User: What is the target?

Advisor: It is a putative pterin-4-alpha-carbinolamine dehydratase from a Pseudonocardiales bacterium, possibly one domain of the full protein.

User: Here is the target sequence: MSARDLATRSCKDCTPGAERLEDAQAAELHLQIDAAWERAADQVIRRVFTFSNFREPFALATQIALLAESQGHHPDLEVSWGKLTVTFTTHHAGGLTESDFVMAAKIDAFAPT

And here is the starting binder, a 119-residue nanobody: QVQLVESGGGLVQAGGSLRLSCAASGIIDSIKMMGWYRQAPGKERELVAGISARDGRTYYADSVKGRFTISRDNAKNTVYLQMNSLKPEDTAVYYCAAWLGVSLEDRYWGQGTQVTVSS

Computed backbone of the complex, before any changes:
């Protein structure tokens, strides 16, 4: 059953109204995404991508934005010369939900190493 | 399908050590994480330690940090829980678990092994 891979899950399959994750649950999901994602106090997950130009972080941000629109779960994006910061949280839950980690896993599937 | 077989539980005096093993078989290439949970009588099952199949990062519950160590044998798809400085409150059934995906409901469980720590 391949539906168990975070990257293949739809965020729409992550039940709307899913409860804020407990710390242990967030820790489980954090182990399943790229180590470059940081989880601060279990309220957000954030990843910083670095580049040597402006074009690449902008292009990656655009790709992430289109993904987020298709999935209905959106990050905060900060683009600057040589840098993209991507931050997820679920505001209506007051913290992290499965949707945040599903989005991170989908980004891991196409982001540069 | 993944099958998980735990071993290594038993009775031990407080301050003692035990090493639990969990061997995974079946469609093991899909495993994203393995971990150990425990359930004491009247309590919910709780995550004790986890290890990422991606990169070997580990997690420990605060109650076991510094005393328990999770590790994985790359060749055998076996995880271990080295439990040192055991306390009576560590008494529980310990379950191995494997995750094949993102859903919290996609966990596979072993049958559990009893750990009893006498004072």
């Amino acid at each position: 059953m391949s539906a168990r891979d975070l990257a293949t899950r739809s965020c729409k399959d992550c039940t709307p109204g899913a409860e804020r994750l407990e710390d242990a649950q967030a820790a489980e999901l954090h182990l399943q995404i790229d180590a470059a994602w940081e989880r601060a106090a279990d309220q957000v997950i954030r990843r910083v991508f670095t580049f040597s130009n402006f074009r690449e972080p902008f292009a990656l941000a655009t790709q992430i934005a289109l993904l987020a629109e298709s999935q209905g779960h959106h990050p905060d994006l900060e683009v600057s010369w040589g840098k993209l910061t991507v931050t997820f949280t679920t505001h209506h839950a007051g913290g992290l939900t499965e949707s945040d980690f599903v989005m991170a896993a989908k980004i891991d599937a196409f982001a540069p190493t | 399908q993944v099958q998980l077989v735990e071993s290594g539980g038993g009775l031990v005096q407080a301050g003692g050590s035990l090493r639990l093993s969990c061997a995974a078989s079946g469609i093991i290439d899909s495993i994203k994480m393995m971990g150990w949970y425990r359930q004491a009588p009247g309590k919910e099952r709780e995550l004790v330690a986890g290890i990422s199949a991606r990169d070997g990062r580990t997690y420990y519950a605060d109650s076991v940090k510094g005393r328990f160590t999770i590790s994985r044998d790359n060749a055998k798809n076996t995880v271990y829980l080295q439990m040192n400085s055991l306390k009576p409150e560590d008494t529980a059934v310990y379950y191995c678990a494997a995750w094949l995906g993102v859903s919290l409901e996609d966990r596979y469980w072993g049958q559990g092994t009893q750990v009893t720590v006498s004072s």

Where is the site?

Advisor: It covers a helical stretch of the target from Ala24 to Gln32, the loop from Ile33 to Ala35, and a second helical patch around Glu98, Phe101 and Val102. Numbering is sequential along each chain, with no antibody scheme. All structures and binding effects here are computed predictions, not experimental findings. Each trial is compared with the reference, the best design so far.

User: Binder Gly101, in CDR3, grazes target Gln32. Does Gly101Arg leave affinity intact?

Advisor: Yes, predicted affinity is about the same, so the reference stays. The arginine hydrogen-bonds to the backbone of target Ala7 and meets Thr8 and Arg9. Repulsion from Arg9 may cancel those gains.

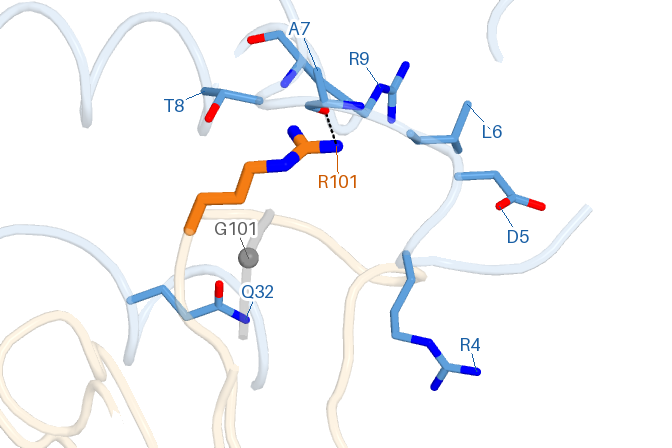
Gly101Arg near target Ala7, Thr8, Arg9 and Gln32, with the old side chain gray, the new one orange and target residues blue. The close-ups each come from a single predicted structure, whose polar contacts are dashed; the text goes by what most predictions agree on, which may be fewer bonds.

User: Binder Arg54, in CDR2, forms a salt bridge with target Asp34. Would Arg54Trp hurt?

Advisor: Yes, it's predicted to hurt, and it is dropped. The variant has no reliable placement on the target. Tryptophan cannot replace the charge pairing, which probably explains the loss.

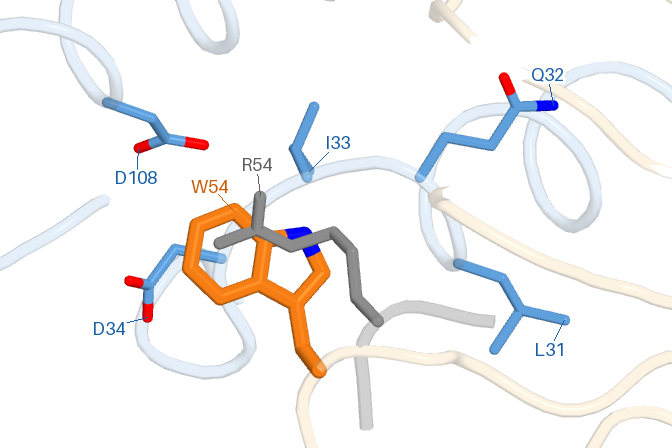
Arg54Trp with target Gln32, Ile33 and Asp34.

User: Binder Val102, in CDR3, rests against the target's own Val102. Characterise the effect of Val102Thr.

Advisor: Neutral: modelled binding is essentially unaltered, and valine stays. Threonine instead touches target Arg4 to Leu6 and hydrogen-bonds with Arg4 and Arg9, apparently an even trade for the hydrophobic contact.

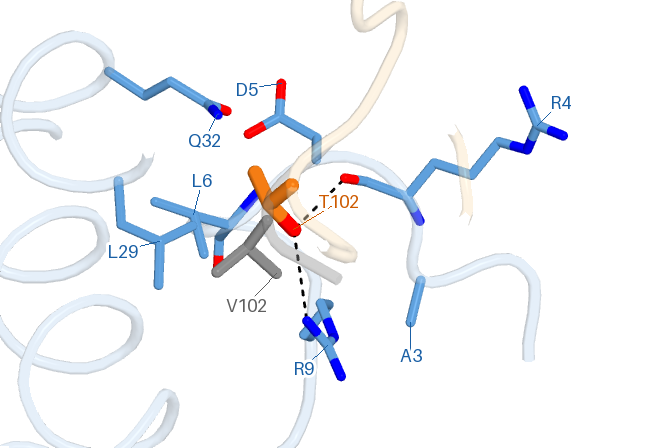
Val102Thr with target Arg4, Asp5, Leu6 and Arg9.

User: Binder Arg57, in CDR2, hydrogen-bonds to the backbone of target His30, Leu31 and Ile33, and lies against Leu31 and Ala35. Does affinity survive Arg57Gln?

Advisor: No, predicted affinity drops, so arginine stays. No dependable pose emerges. Glutamine is shorter and neutral, and probably cannot reach several backbone carbonyls at once.

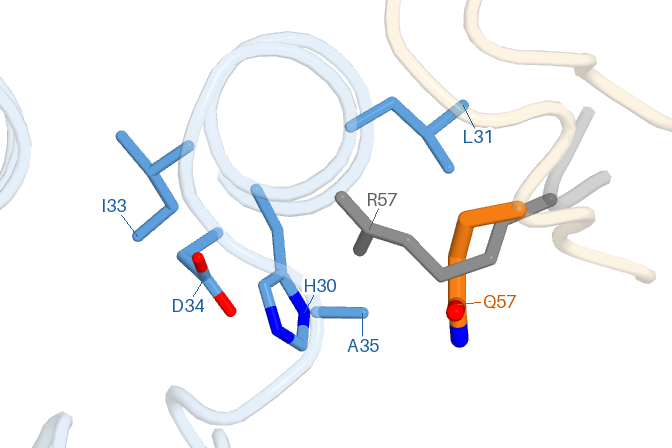
Arg57Gln with target His30, Leu31, Ile33 and Ala35.

User: Binder Leu100, in CDR3, has no lasting target contact. Would Leu100Arg hurt?

Advisor: No, likely no real effect, and the reference stands. Arginine finds no steady partner either, suggesting this side chain lies outside the interface.

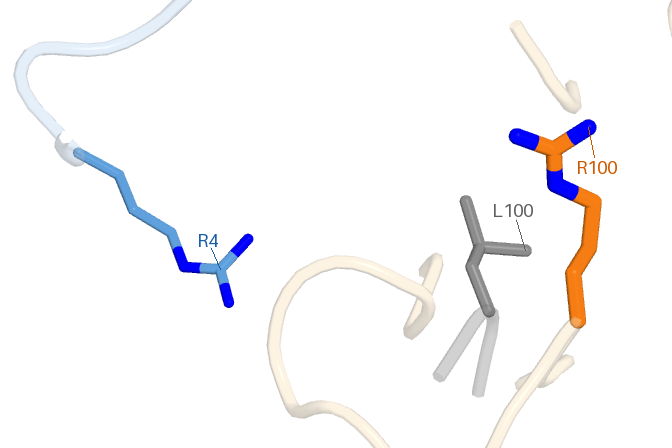
Leu100Arg with target Arg4.

User: Binder Leu104, in CDR3, touches target Gln25 and Leu29, and its backbone hydrogen-bonds to Glu98. What is the effect of Leu104Lys?

Advisor: Favourable: predicted binding improves, and this becomes the reference. Lysine gives up the leucine's packing but keeps the backbone bond, while binder Val102 gains a backbone hydrogen bond to target Gln32. The loop may settle better, and a positive charge may suit this acidic area, though no salt bridge appears.

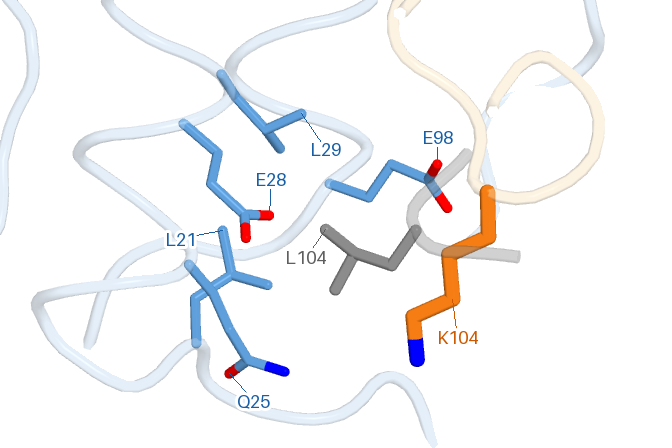
Leu104Lys with target Gln25, Leu29 and Glu98.

User: Binder Arg107, in CDR3, starts out salt-bridged to target Glu28 but only brushes it in this reference. Does Arg107Phe leave affinity intact?

Advisor: No, predicted affinity falls sharply, and the mutation is discarded. The binder cannot be placed with confidence. So faint a contact hardly explains this, but the charge may still complement Glu28 or support the loop's shape.

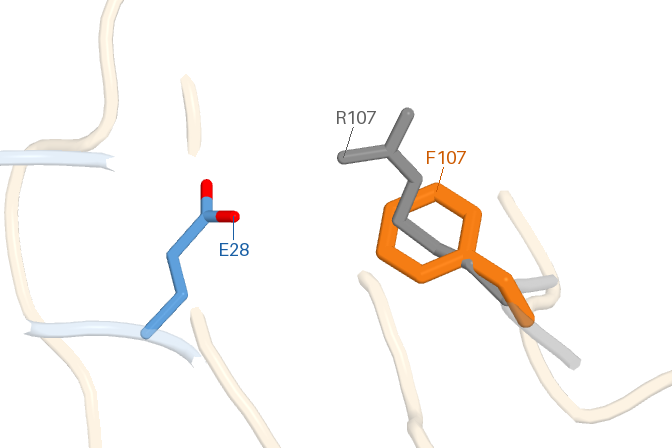
Arg107Phe near target Glu28, with the variant laid onto the earlier design's pose.

User: Binder Arg57 now bonds to the backbone of target His30 and Ile33, still lying against Leu31 and Ala35. Would Arg57Gly hurt?

Advisor: Yes, it's predicted to hurt badly, so arginine stays. The pose becomes uncertain, probably because glycine removes both the side-chain hydrogen bonds and the packing.

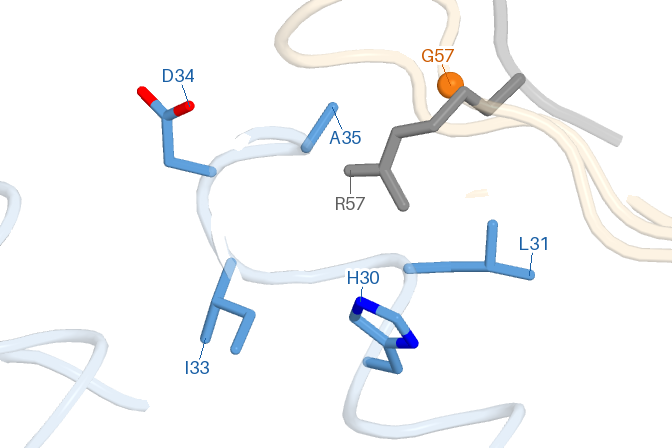
Arg57Gly with target His30, Leu31, Ile33 and Ala35.

User: Binder Val102 now sits against target Leu29, Phe101 and Val102, with its backbone bonded to Gln32. Characterise Val102Ile.

Advisor: Favourable: computed binding improves, giving a new reference that also carries Lys104. Isoleucine keeps those three hydrophobic neighbours and also presses against target Gln32 and Glu98. Its extra carbon probably fills the space between the helices better.

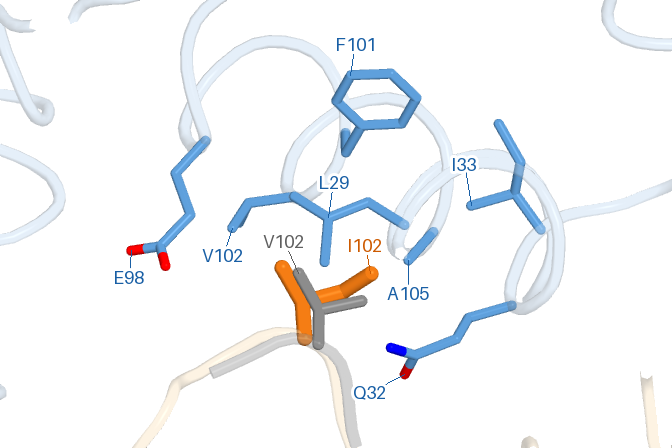
Val102Ile with target Leu29, Gln32, Glu98, Phe101 and Val102.

User: Binder Ser103, in CDR3, skims target Glu98. Is affinity intact after Ser103Leu?

Advisor: Yes, predicted affinity hardly moves, and the reference is unchanged. Leucine reaches target Asp13 and binder Trp99 gains a hydrogen bond to Glu28, but binder Ile102 loses Glu98. These changes may offset each other.

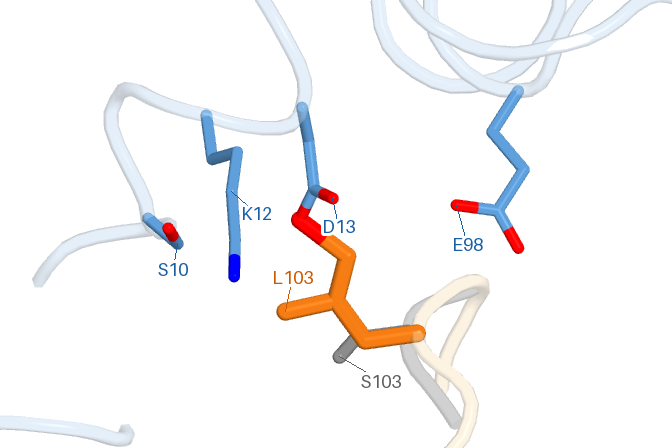
Ser103Leu with target Asp13 and Glu98.

User: Binder Met33, in CDR1, lies against target Glu28 and Leu31, while binder Ile51, in CDR2, grazes Leu31. Would Met33Pro with Ile51Val hurt?

Advisor: Yes, a large loss is predicted, and neither is kept. No trustworthy pose remains. Proline could distort the binder's backbone, but the two effects cannot be separated.

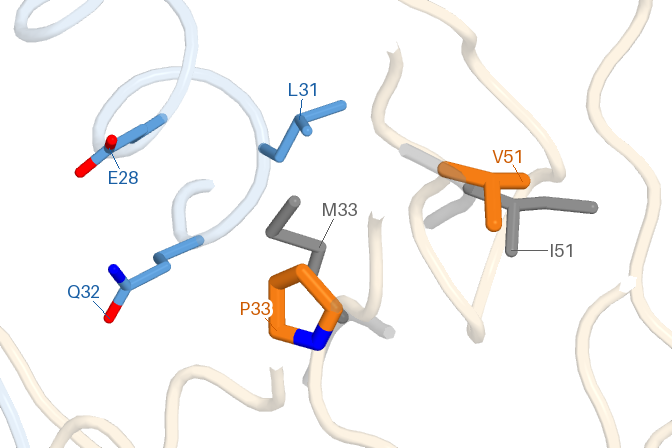
Met33Pro and Ile51Val with target Glu28, Leu31 and Gln32.

User: Binder Ser52, in CDR2, touches target Leu31 and hydrogen-bonds to its backbone. How does Ser52Met affect binding?

Advisor: Very unfavourably: predicted binding suffers heavily, so serine stays. The model finds no convincing placement. Methionine lacks the hydroxyl and is probably too large for such a close approach.

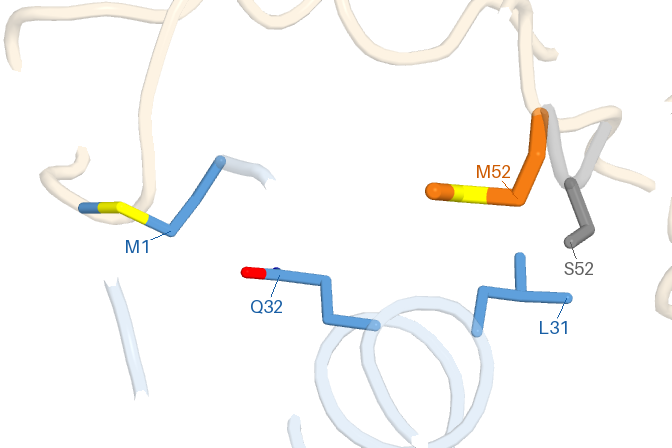
Ser52Met with target Leu31 and Gln32.

User: Binder Met33 still contacts target Glu28 and Leu31. Does Met33Phe preserve affinity?

Advisor: No, predicted affinity drops, and the reference stands. Phenylalanine touches both residues and adds target Gln32, so more contact is not necessarily better. A rigid ring may crowd this partly polar helix face.

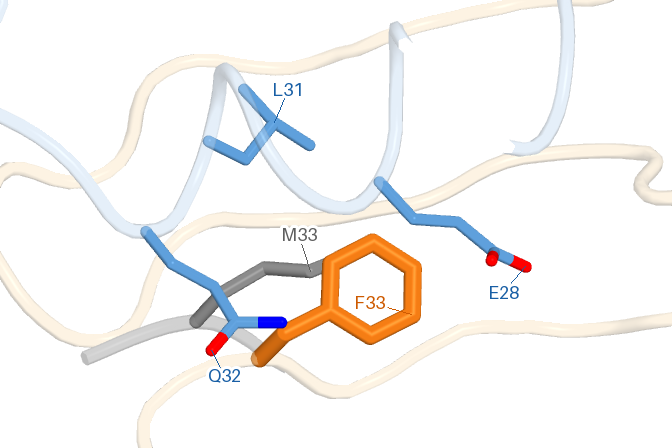
Met33Phe with target Glu28, Leu31 and Gln32.

User: Binder Ser52 bonds to target Leu31, and binder Ile102 nestles among Leu29, Gln32, Glu98, Phe101 and Val102. Would Ser52Ala with Ile102Thr hurt?

Advisor: Yes, the pair is predicted to hurt and is set aside. Alanine still touches target Leu31 but loses the hydrogen bond, and threonine retains only Leu29. Either loss could be responsible.

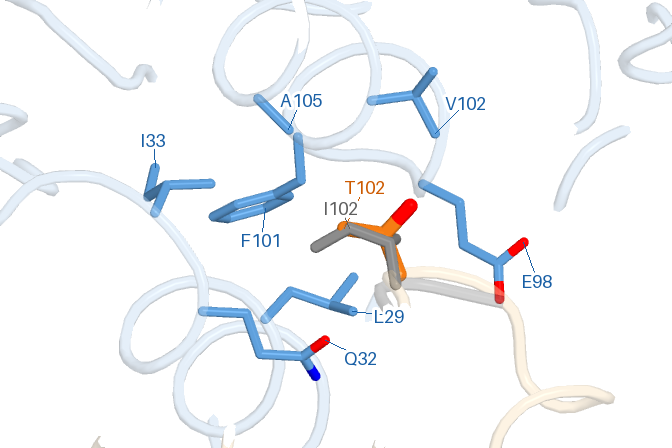
Ile102Thr with target Leu29, Gln32, Phe101 and Val102.

User: Binder Arg57 has the same backbone bonds and packing as before. Characterise Arg57Ile.

Advisor: Strongly unfavourable: modelled binding suffers greatly, and arginine stays. Isoleucine still meets target Leu31 and Ala35 but makes neither hydrogen bond. Together with glutamine and glycine, this suggests the position needs arginine's long reach and multiple hydrogen-bond donors.

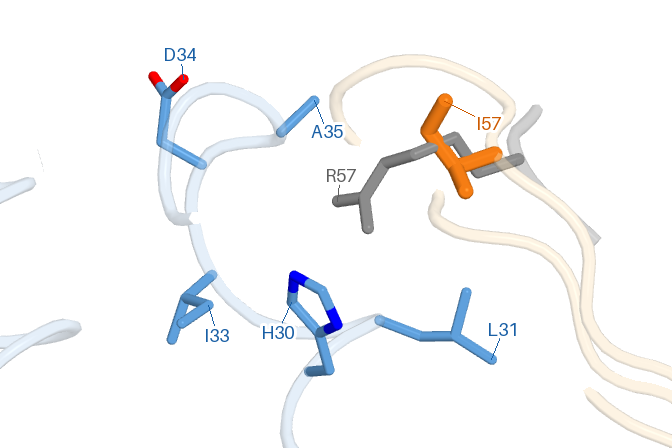
Arg57Ile with target His30, Leu31, Ile33 and Ala35.

User: Binder Asp55, in CDR2, brushes target Ala35, and binder Ile102 sits in its hydrophobic patch. Do Asp55Ser and Ile102Val together leave affinity intact?

Advisor: No, predicted affinity drops, so neither is kept. Serine stays marginal, while valine touches target Leu6, Arg9 and Leu29 and loses Phe101 and Val102. Binder Arg57 also swaps its bond from target Ile33 to Ala35. Undoing the earlier isoleucine gain is a plausible cause, though Asp55Ser may contribute.

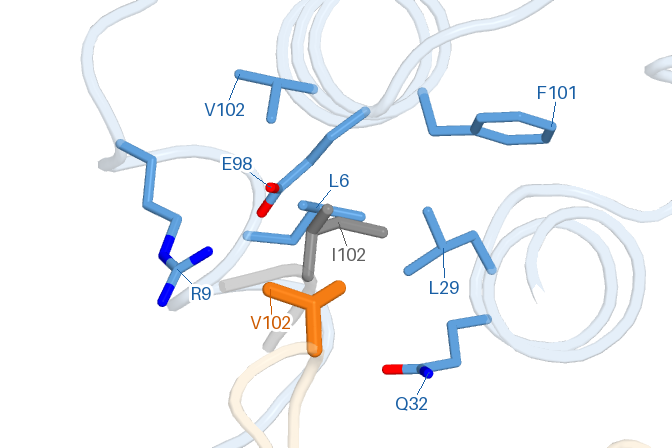
Ile102Val with target Leu6, Arg9, Leu29, Phe101 and Val102.

User: Binder Asp55 and Gly101 only graze target Ala35 and Gln32, respectively. Would Asp55Met with Gly101Leu hurt?

Advisor: Yes, it's predicted to hurt severely, and both are dropped. No credible pose is found, and the faint original contacts don't explain why. A change in loop shape is possible, though position 101 tolerates arginine in the starting design.

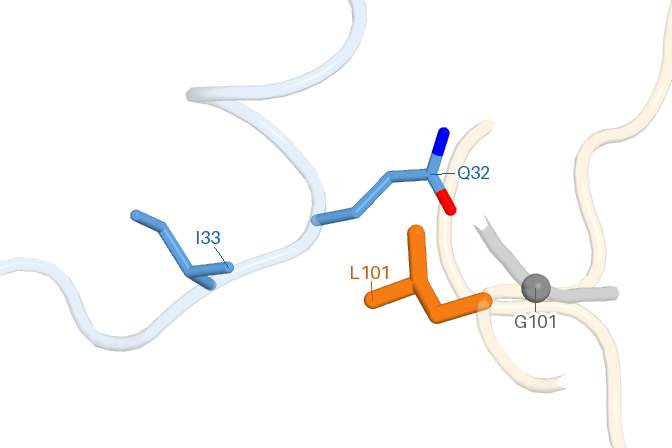
Gly101Leu near target Gln32 and Ile33, with the variant laid onto the earlier design's pose.

User: Binder Met33 rests on target Glu28 and Leu31, and binder Ser103 skims Glu98. Characterise Met33Ser with Ser103Leu.

Advisor: Favourable: predicted binding improves, and both join the reference. Each new side chain touches the target only lightly, but binder Arg54 now contacts target Gln32 and the backbone of binder Gly101 hydrogen-bonds to it. Ser103Leu alone is neutral, which points to Met33Ser, by itself or in combination. A small residue without proline's backbone constraint may let the loops close around Gln32.

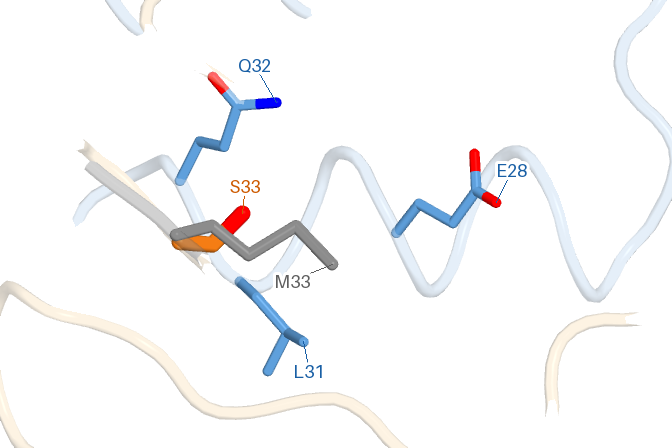
Met33Ser with target Glu28, Leu31 and Gln32.

User: Binder Trp99, in CDR3, lies across target Glu28 and Gln32. Binder Ile102 contacts Leu29, Phe101 and Val102, and both touches and hydrogen-bonds to Gln32. Is affinity intact after Trp99Thr with Ile102Leu?

Advisor: No, predicted affinity falls steeply, and the reference stands. Threonine hydrogen-bonds to target Glu28 but loses the ring's broad packing, while leucine shifts to Leu6, Leu29 and Glu98. Binder Arg54 and Gly101 also lose Gln32. The fit around that residue seems to unravel, though neither mutation can be singled out.

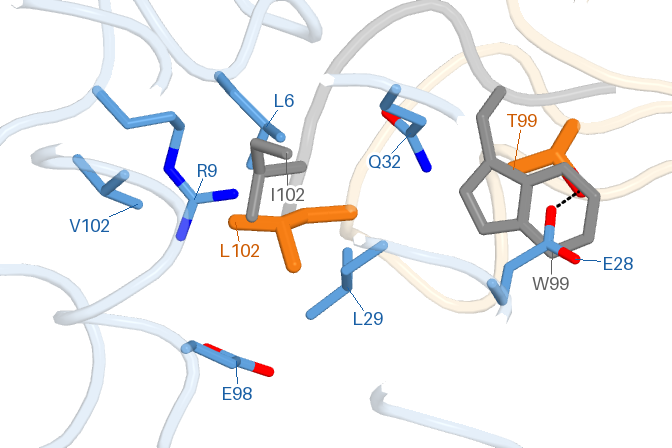
Trp99Thr and Ile102Leu with target Leu6, Glu28, Leu29, Gln32 and Glu98.

User: Which design is best overall?

Advisor: The one carrying Met33Ser, Val102Ile, Ser103Leu and Leu104Lys. It is predicted to bind far better than the start, with moderate confidence in the modelled interface.

Its sequence is: QVQLVESGGGLVQAGGSLRLSCAASGIIDSIKSMGWYRQAPGKERELVAGISARDGRTYYADSVKGRFTISRDNAKNTVYLQMNSLKPEDTAVYYCAAWLGILKEDRYWGQGTQVTVSS

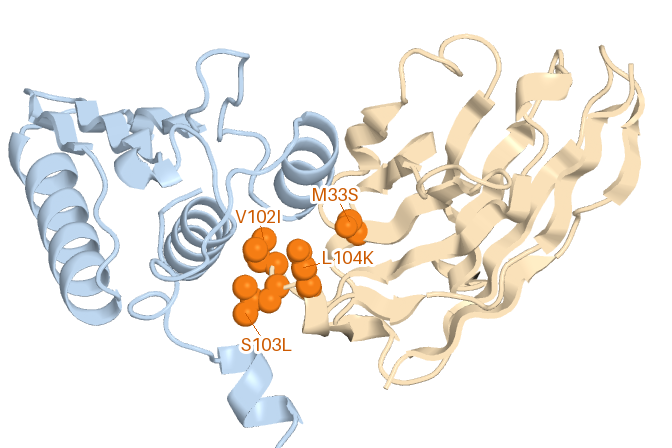
The whole final complex, with the target pale blue, the binder pale orange and the side chains that differ from the start as orange spheres.

User: What does this target want from a binder?

Advisor: The predictions favour a CDR2 that grips the end of the target's helix and the following loop. That means arginine at binder position 57 for the backbone of His30 and Ile33, a small hydroxyl at 52 for the backbone of Leu31, and a positive charge at 54 for Asp34.

In CDR3, they favour isoleucine at 102 against target Leu29, Phe101 and Val102, with backbone hydrogen bonds to Gln32. Binder Trp99 covers target Glu28 and Gln32, though it is never changed alone, and framework Tyr37 and Leu47 also meet Glu28. Lysine at binder position 104 and arginine at 107 are preferred despite little direct side-chain contact, as is serine at 33, at least alongside Leu103. Positions 100 and 103 look tolerant.

The predictions argue against bulk at binder positions 33 and 52, aromatic rings in place of Arg54 or Arg107, and shortening Arg57. New contacts with the target's N-terminal residues bring no predicted gain.